# Fitting a minibinder to a deazaflavin-dependent oxidoreductase

How does a small protein grip a surface that is both greasy and charged? Our site, on a bacterial nitroreductase family deazaflavin-dependent oxidoreductase, mixes aromatic rings and methionines with arginines. The former offer nonpolar surface to cover, while the latter need polar partners if they are to give up water.

The target sequence is: MANPFAGSRFYARMGNVFMQPMWSVLHPPVGFAILTTRGRKSGQPRRQNVRAIREDERVVVVAMMGERAQWLKNARAHPEVTLKLHDGTYRGVAHEVTEPDERAWAETLYVETVVRNDYFDYASYEWAFPGRRAIIQAHRRWFDEGSPVVVEIGSMPEE

We start from this helical binder of 68 residues: DEELEKKKRFIAIMLAGYYVANEADDEFFDLDDEAQKEIFEKLVDYFSDFLEKNGPEVFEALVELFFG

In silico complex, binder last:
Amino acid sequence: MANPFAGSRFYARMGNVFMQPMWSVLHPPVGFAILTTRGRKSGQPRRQNVRAIREDERVVVVAMMGERAQWLKNARAHPEVTLKLHDGTYRGVAHEVTEPDERAWAETLYVETVVRNDYFDYASYEWAFPGRRAIIQAHRRWFDEGSPVVVEIGSMPEE
Amino acid sequence: DEELEKKKRFIAIMLAGYYVANEADDEFFDLDDEAQKEIFEKLVDYFSDFLEKNGPEVFEALVELFFG
Repeated sequence: MANPFAGSRFYARMGNVFMQPMWSVLHPPVGFAILTTRGRKSGQPRRQNVRAIREDERVVVVAMMGERAQWLKNARAHPEVTLKLHDGTYRGVAHEVTEPDERAWAETLYVETVVRNDYFDYASYEWAFPGRRAIIQAHRRWFDEGSPVVVEIGSMPEE
Repeated sequence: DEELEKKKRFIAIMLAGYYVANEADDEFFDLDDEAQKEIFEKLVDYFSDFLEKNGPEVFEALVELFFG
């Protein structure tokens, strides 16, 4: 089903409600980003929508498919990546989280941060009623089952 | 018919989540979990009722957007 709004004046009014996720892809909300990796075989840019929680010059992202995530494999081969955040596009260097102190920090940041768009994100993945506690529990599950990655970015966006 | 009701419920949940993320007043986010959940449930019921009352065009359009 491609467009439920066809042929209705409701479409115009509901367009803001539904078109906001499309604008989130073009201009990510706080706490979300468009991650671009370089394809390890093709060399082509590969874009992924990710939840991306920033503290200073570090951004925590989780490869939710873990070792199966193509973007994770790309970042291993070519750790220079791009993150489009709500305030601009940053170049960054990705590394997997292996050191216990870094993992503890990344987990706390990723899991315990709740942003407005998490209510939509949670509803979209879990198809259940969000609350702050439910969102945190889901983020912990995603972090534990996925592969956490830290992207070190510059202090100022490239564009 | 049971499948249709599930799709409507999922759409209503996604609409409520989107509304909260983008349109809710900042006070919503200061509420405790129980109060947030109660408001969210009312939003879901509101959107479910809206879909039922506004006929096949609105429902069909939303189903097409989310389920392809």

Every complex here is a computer model, and every binding outcome is a prediction drawn from those models. Each design makes a few replacements in the best binder so far, which we call the reference.

## F10K/L62F

F10K/L62F is predicted to strengthen binding. In the binder's first helix, K10 lies against target W127 as the phenylalanine did, plausibly using its hydrocarbon stem. In the fourth helix, L62 had no steady contact, whereas F62 reaches target F18.

The pose also shifts: binder Y19 and E23 engage target R13, while binder V44 leaves target F129. The new aromatic pairing may help, but we cannot divide the credit. This design becomes the reference.

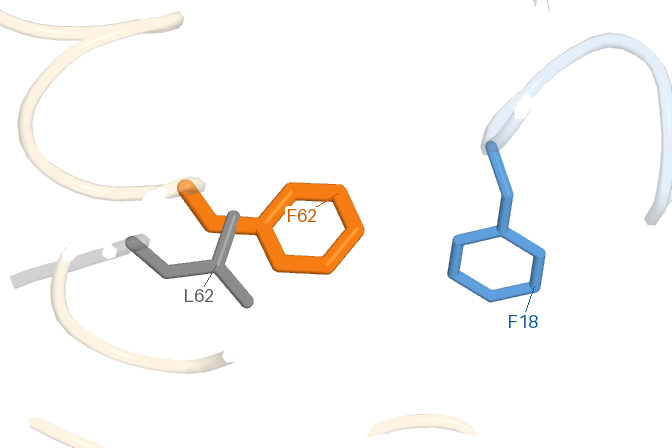
L62F beside target F18, with the old binder laid onto the new pose; in the close-ups, old side chains are gray, new ones orange and target residues blue. Dashes in these pictures mark polar contacts in a single prediction; the text goes by what most predictions agree on, which may be fewer bonds.

## E23Y/V58L

With E23Y/V58L, the modelled interaction gets stronger. Y23, in the first helix, preserves the glutamate's backbone hydrogen bond to target R13, its hydrogen bond to target N16 and its packing on both. Position 58, in the fourth helix, has no steady contact before or after.

The gains appear elsewhere, with binder M14 meeting target F120, binder L15 meeting target V17, and binder Y18 meeting target Q20. Perhaps the first helix seats better. Both replacements carry forward.

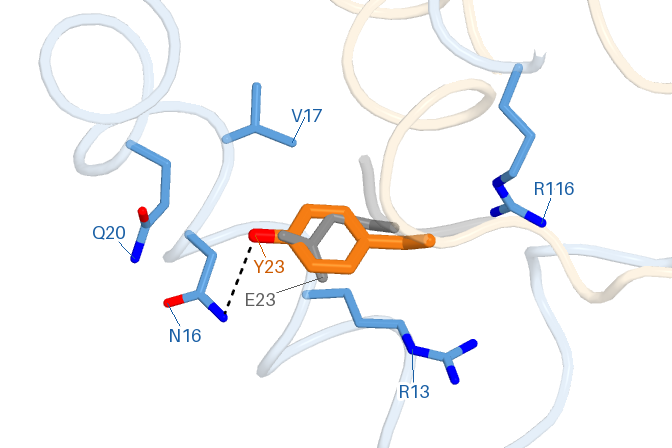
E23Y with target R13, N16, V17 and Q20.

## Y18F/D25L/L43I

The calculation strongly disfavors Y18F/D25L/L43I. Binder Y18 lay against target V17, Q20 and F120 and hydrogen-bonded to the Q20 backbone; phenylalanine keeps only F120. In the third helix, isoleucine loses the leucine's packing on target F5 and F10. Loop position 25 goes from grazing target A2 to no steady contact.

The pose shifts, and binder L15 and Y19 lose packing too. Any of the three replacements could be responsible, and the reference stands.

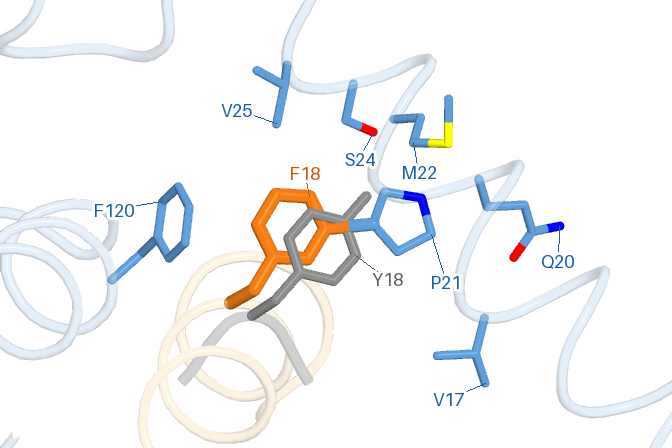
Y18F with target V17, Q20, P21 and F120.

## I13Y/I39E

I13Y/I39E is predicted to weaken binding sharply. I13, in the binder's first helix, fits against target A123, W127 and A128; tyrosine loses A123. In the third helix, I39 rests on target P4, whereas glutamate finds no steady partner.

The binder moves, and its Y23 lets go of target N16. Both positions may prefer compact nonpolar side chains, though neither is changed alone. We keep the reference.

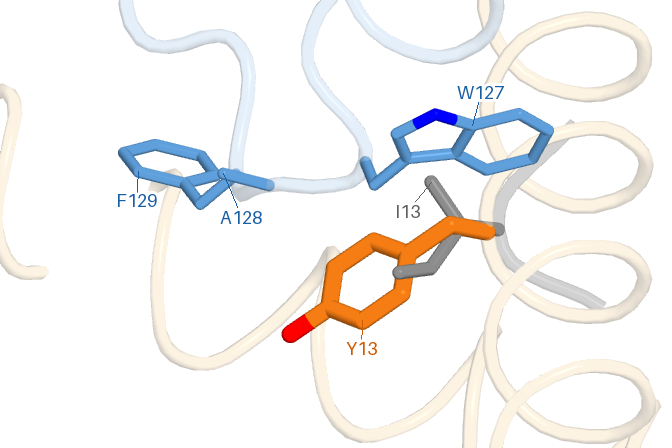
I13Y near target W127, A128 and F129, with the old binder laid onto the new pose.

## Y18V/A21Q

For Y18V/A21Q, the modelled interaction is far weaker. The binder cannot be placed reliably, so we can only reason from the old contacts. Valine lacks the reach and hydroxyl of binder Y18, and glutamine adds bulk where binder A21 makes a backbone hydrogen bond to target R116. Neither is kept.

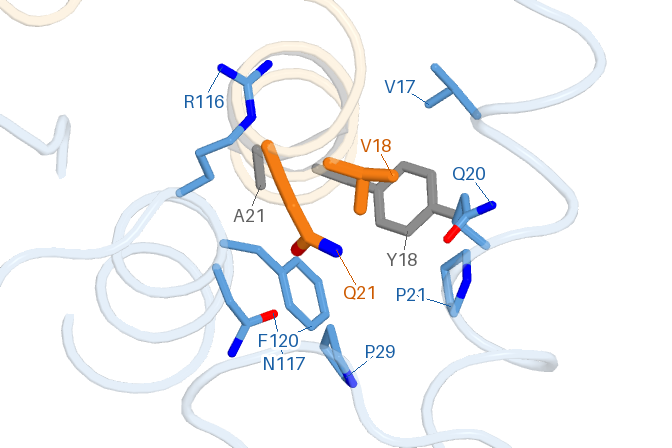
Y18V and A21Q with target V17, Q20, R116 and F120.

## G17W/I39A

G17W/I39A is heavily disfavored by the calculation, and again the binder's position is uncertain. Binder G17 only brushes target Y119, F120 and A123. That might look like a gap to fill, but glycine can also be what lets a helix approach closely. Tryptophan may not fit, while alanine shortens the side chain that reached target P4. The reference is unchanged.

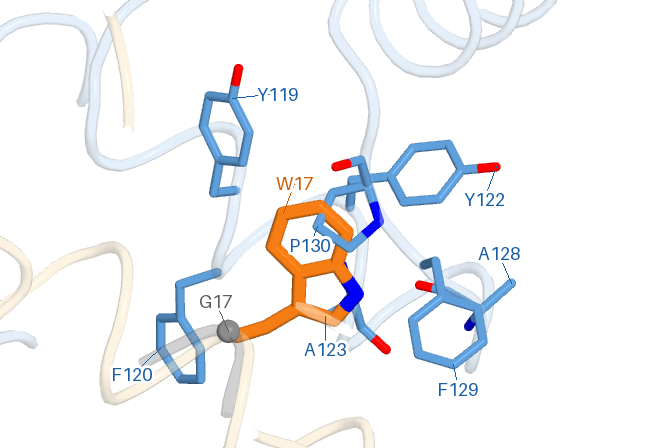
G17W near target Y119, F120 and A123, with the variant laid onto the earlier pose.

## Y18F/K42R

Y18F/K42R leaves predicted binding about the same. Binder F18 keeps target V17 and F120 but gives up Q20 and the hydrogen bond. In the third helix, R42 lies on target F5 as lysine did. Binder F62 loses target F18.

The hydroxyl at position 18 thus seems dispensable here. This points toward D25L or L43I in the earlier triple replacement, unless R42 is compensating. With no gain, the reference stays.

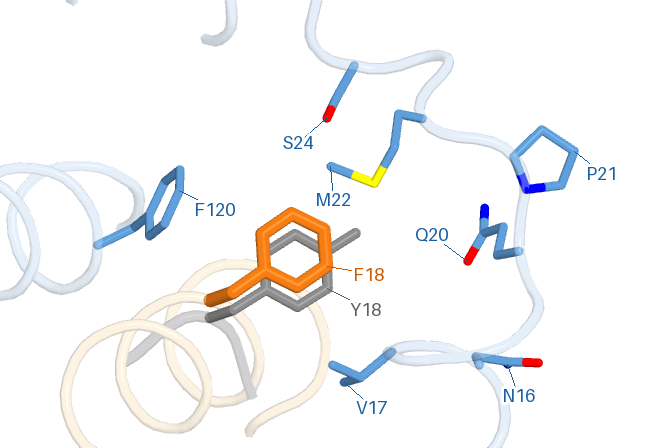
Y18F with target V17, Q20 and F120.

## N22L/F40Y

The calculation is largely indifferent to N22L/F40Y. In the first helix, N22 only skimmed target R116, while leucine packs against target Q20. In the third, Y40 covers target F129 and P130 just as phenylalanine did.

Meanwhile, binder D26 loses its salt bridge to target R116, and binder I13 and Y23 lose some packing. Gains and losses may cancel, and we retain the reference.

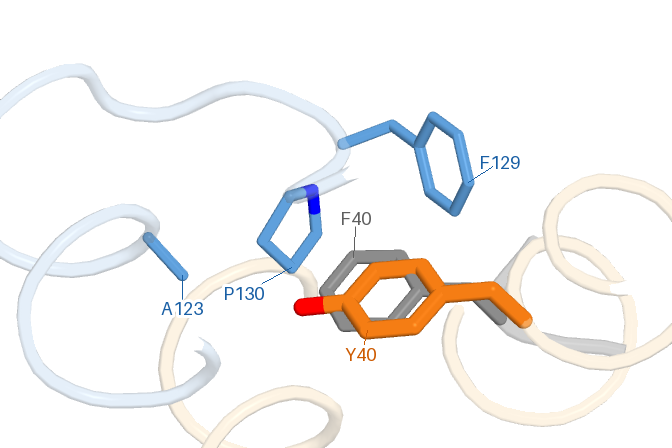
F40Y with target A123, F129 and P130.

## Y19W/A24E/F67Y

Y19W/A24E/F67Y makes the modelled interaction much weaker. Binder Y19 packed against target F10, R13 and V17 and hydrogen-bonded to the backbone of target P4. Tryptophan, although larger, makes only glancing contacts.

Loop residue E24 preserves the backbone bond to target R116, and binder Y67 stays on target W127. Binder L65 and F66 gain contacts, but binder K42 and L43 lose some. A poor fit at position 19 is the likeliest explanation. The design is set aside.

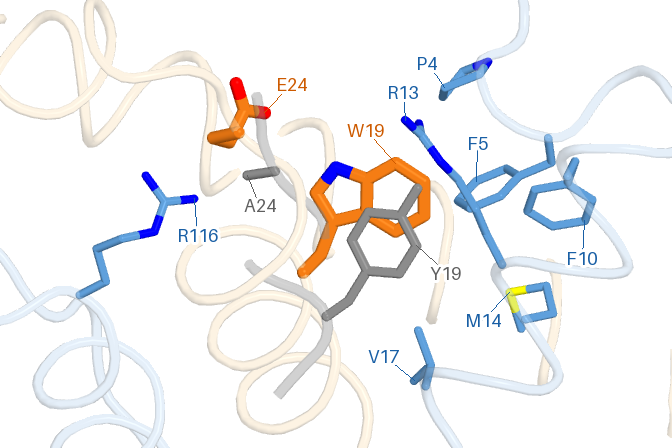
Y19W and A24E with target P4, F10, R13, V17 and R116.

## A24R/L31V

A large loss of binding is predicted for A24R/L31V, with no trustworthy placement of the binder. Its A24 made a backbone hydrogen bond to target R116, so arginine could bring like charges together. Binder L31 had no steady target contact, though valine might disturb its loop. The reference holds.

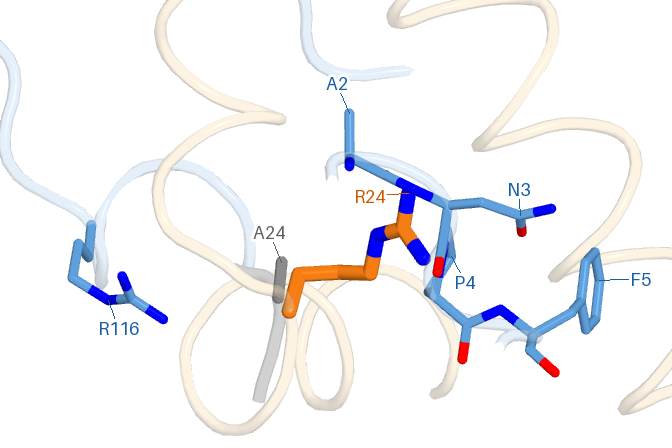
A24R near target P4, F5 and R116, with the variant laid onto the earlier pose.

## G17L/L43F

G17L/L43F also weakens the modelled interaction severely and leaves the pose unresolved. Leucine adds bulk where binder G17 faces target Y119, F120 and A123, and a rigid ring replaces binder L43 against target F5 and F10. Crowding at either place is plausible. We keep neither.

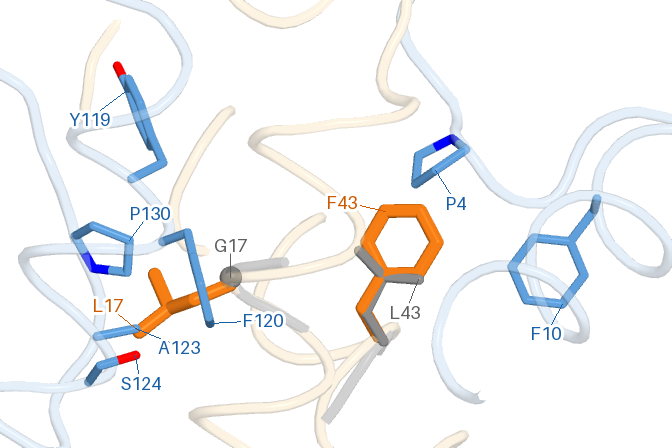
G17L and L43F with target F10, Y119, F120 and A123, the variant laid onto the earlier pose.

## Y19H/L31P

The calculation weighs heavily against Y19H/L31P and finds no dependable pose. Histidine is shorter and more polar than binder Y19, and may not span both the P4 backbone and the F10, R13 and V17 patch of the target. Proline could also distort the binder's loop at position 31, which had no steady contact. The reference remains.

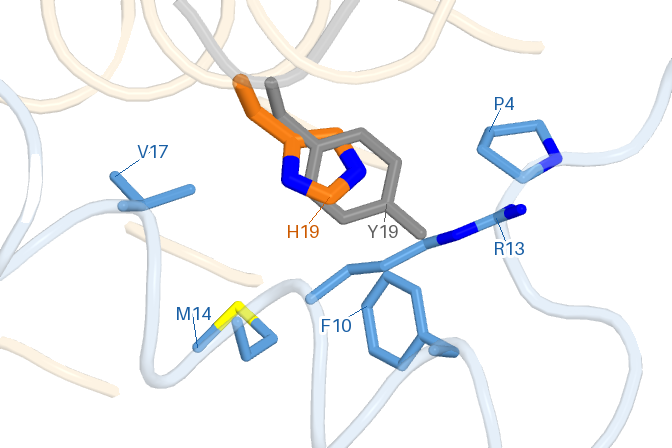
Y19H near target P4, F10, R13 and V17, with the variant laid onto the earlier pose.

## A24M/D33E/N54D

A24M/D33E/N54D is favored by the calculation. In the third helix, E33 keeps the aspartate's packing on target G131, its hydrogen bonds to the R132 and R133 backbone, and its salt bridge to R133. The longer side chain now packs on R133 as well. Binder M24 retains the backbone bond to target R116, and position 54 still has no steady contact.

Elsewhere, binder D25 gains a salt bridge to target R9 and binder V20 a backbone bond to target R116, while a few contacts go, including binder F28 on target Y119. Better pairing with the arginines may explain the result, though no replacement is isolated. This is our new reference.

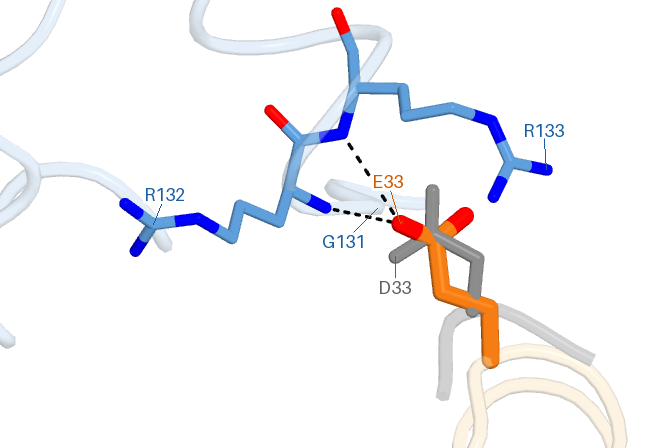
D33E with target G131, R132 and R133.

## A21E/E33W

With A21E/E33W, predicted binding falls steeply and the pose becomes uncertain. Tryptophan cannot reproduce binder E33's salt bridge to target R133. Glutamate at binder position 21 might seem to suit target R116, but the existing bond uses the backbone, and there may be little room for more. Neither carries forward.

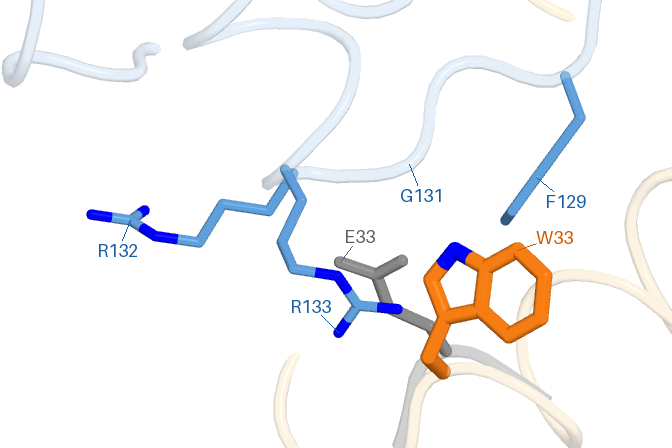
E33W near target F129, G131, R132 and R133, with the variant laid onto the earlier pose.

## G17L/A21V

G17L/A21V is predicted to weaken binding greatly, with no convincing complex. These positions lie a turn apart on the binder's first helix, facing target F120 and R116 respectively. Every enlargement tried at either has accompanied a lost pose, suggesting a tight approach, although none comes alone. We stay with the reference.

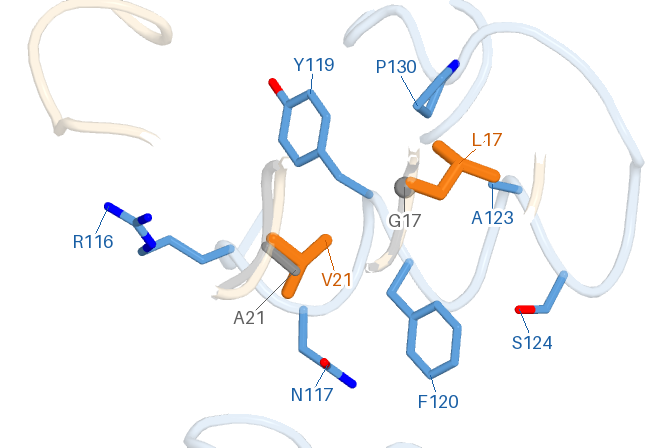
G17L and A21V with target R116, Y119, F120 and A123, the variant laid onto the earlier pose.

## Y19F/D25Q

The modelled interaction gets weaker with Y19F/D25Q. Binder Y19 lay against target F10, R13, M14 and V17, yet phenylalanine holds no steady contact. Neutral glutamine loses binder D25's salt bridges to target R9 and R13. Binder I13, Y23 and I39 also lose packing. Either the hydroxyl or the charge could be helping to anchor this region, and the reference is retained.

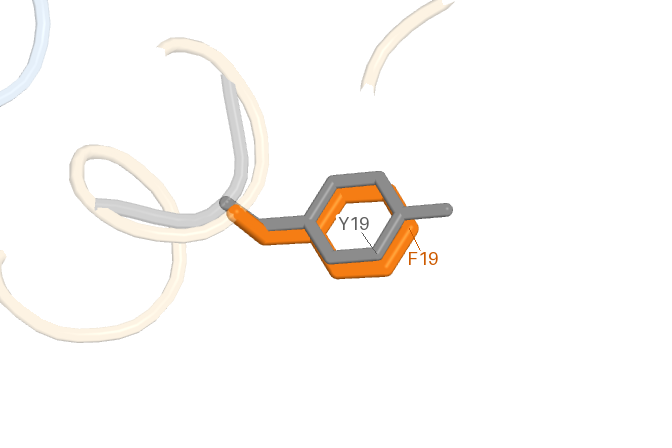
Y19F, with the old binder laid onto the new pose and no target residue close enough to be drawn.

## What this target wants

The best design combines F10K/L62F, E23Y/V58L and A24M/D33E/N54D. Its interface is modelled with confidence, and its predicted binding is far stronger than at the start.

Its sequence is: DEELEKKKRKIAIMLAGYYVANYMDDEFFDLDEEAQKEIFEKLVDYFSDFLEKDGPELFEAFVELFFG

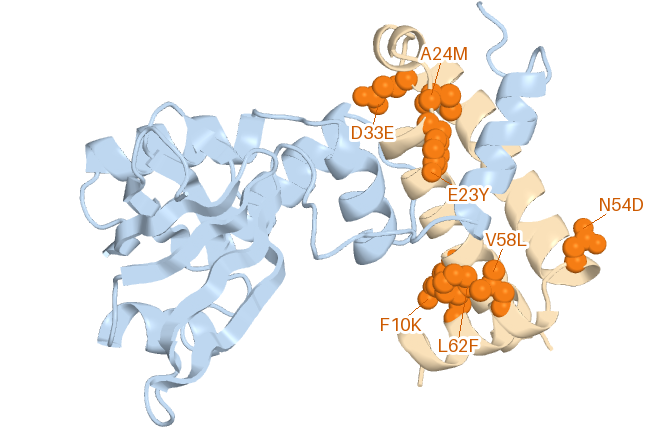
The whole final complex, with the target pale blue, the binder pale orange and side chains that differ from the start as orange spheres.

The predictions favor a first helix that lies close to the target, with glycine at 17, alanine at 21, and backbone hydrogen bonds from 20, 21 and 24 to target R116. Around this sit binder I13 against target A123 and W127, an aromatic ring at 18 against target V17 and F120, and tyrosine at 19 against target F10 and R13.

They also favor nonpolar cover from the third helix: binder I39 on target P4, binder L43 on target F5 and F10, and a ring at 40 on target F129 and P130. Acids meet the arginines, with binder D25 pairing with target R9 and R13, binder D26 with target R116, and binder E33 with target R133.

Because the replacements come in groups, each preference is an inference. With that caution, the predictions argue against adding bulk at binder positions 17 and 21, exchanging the tyrosine at 19, disturbing the aliphatic side chains at 13, 39 and 43, or removing the negative charge at 25 and 33.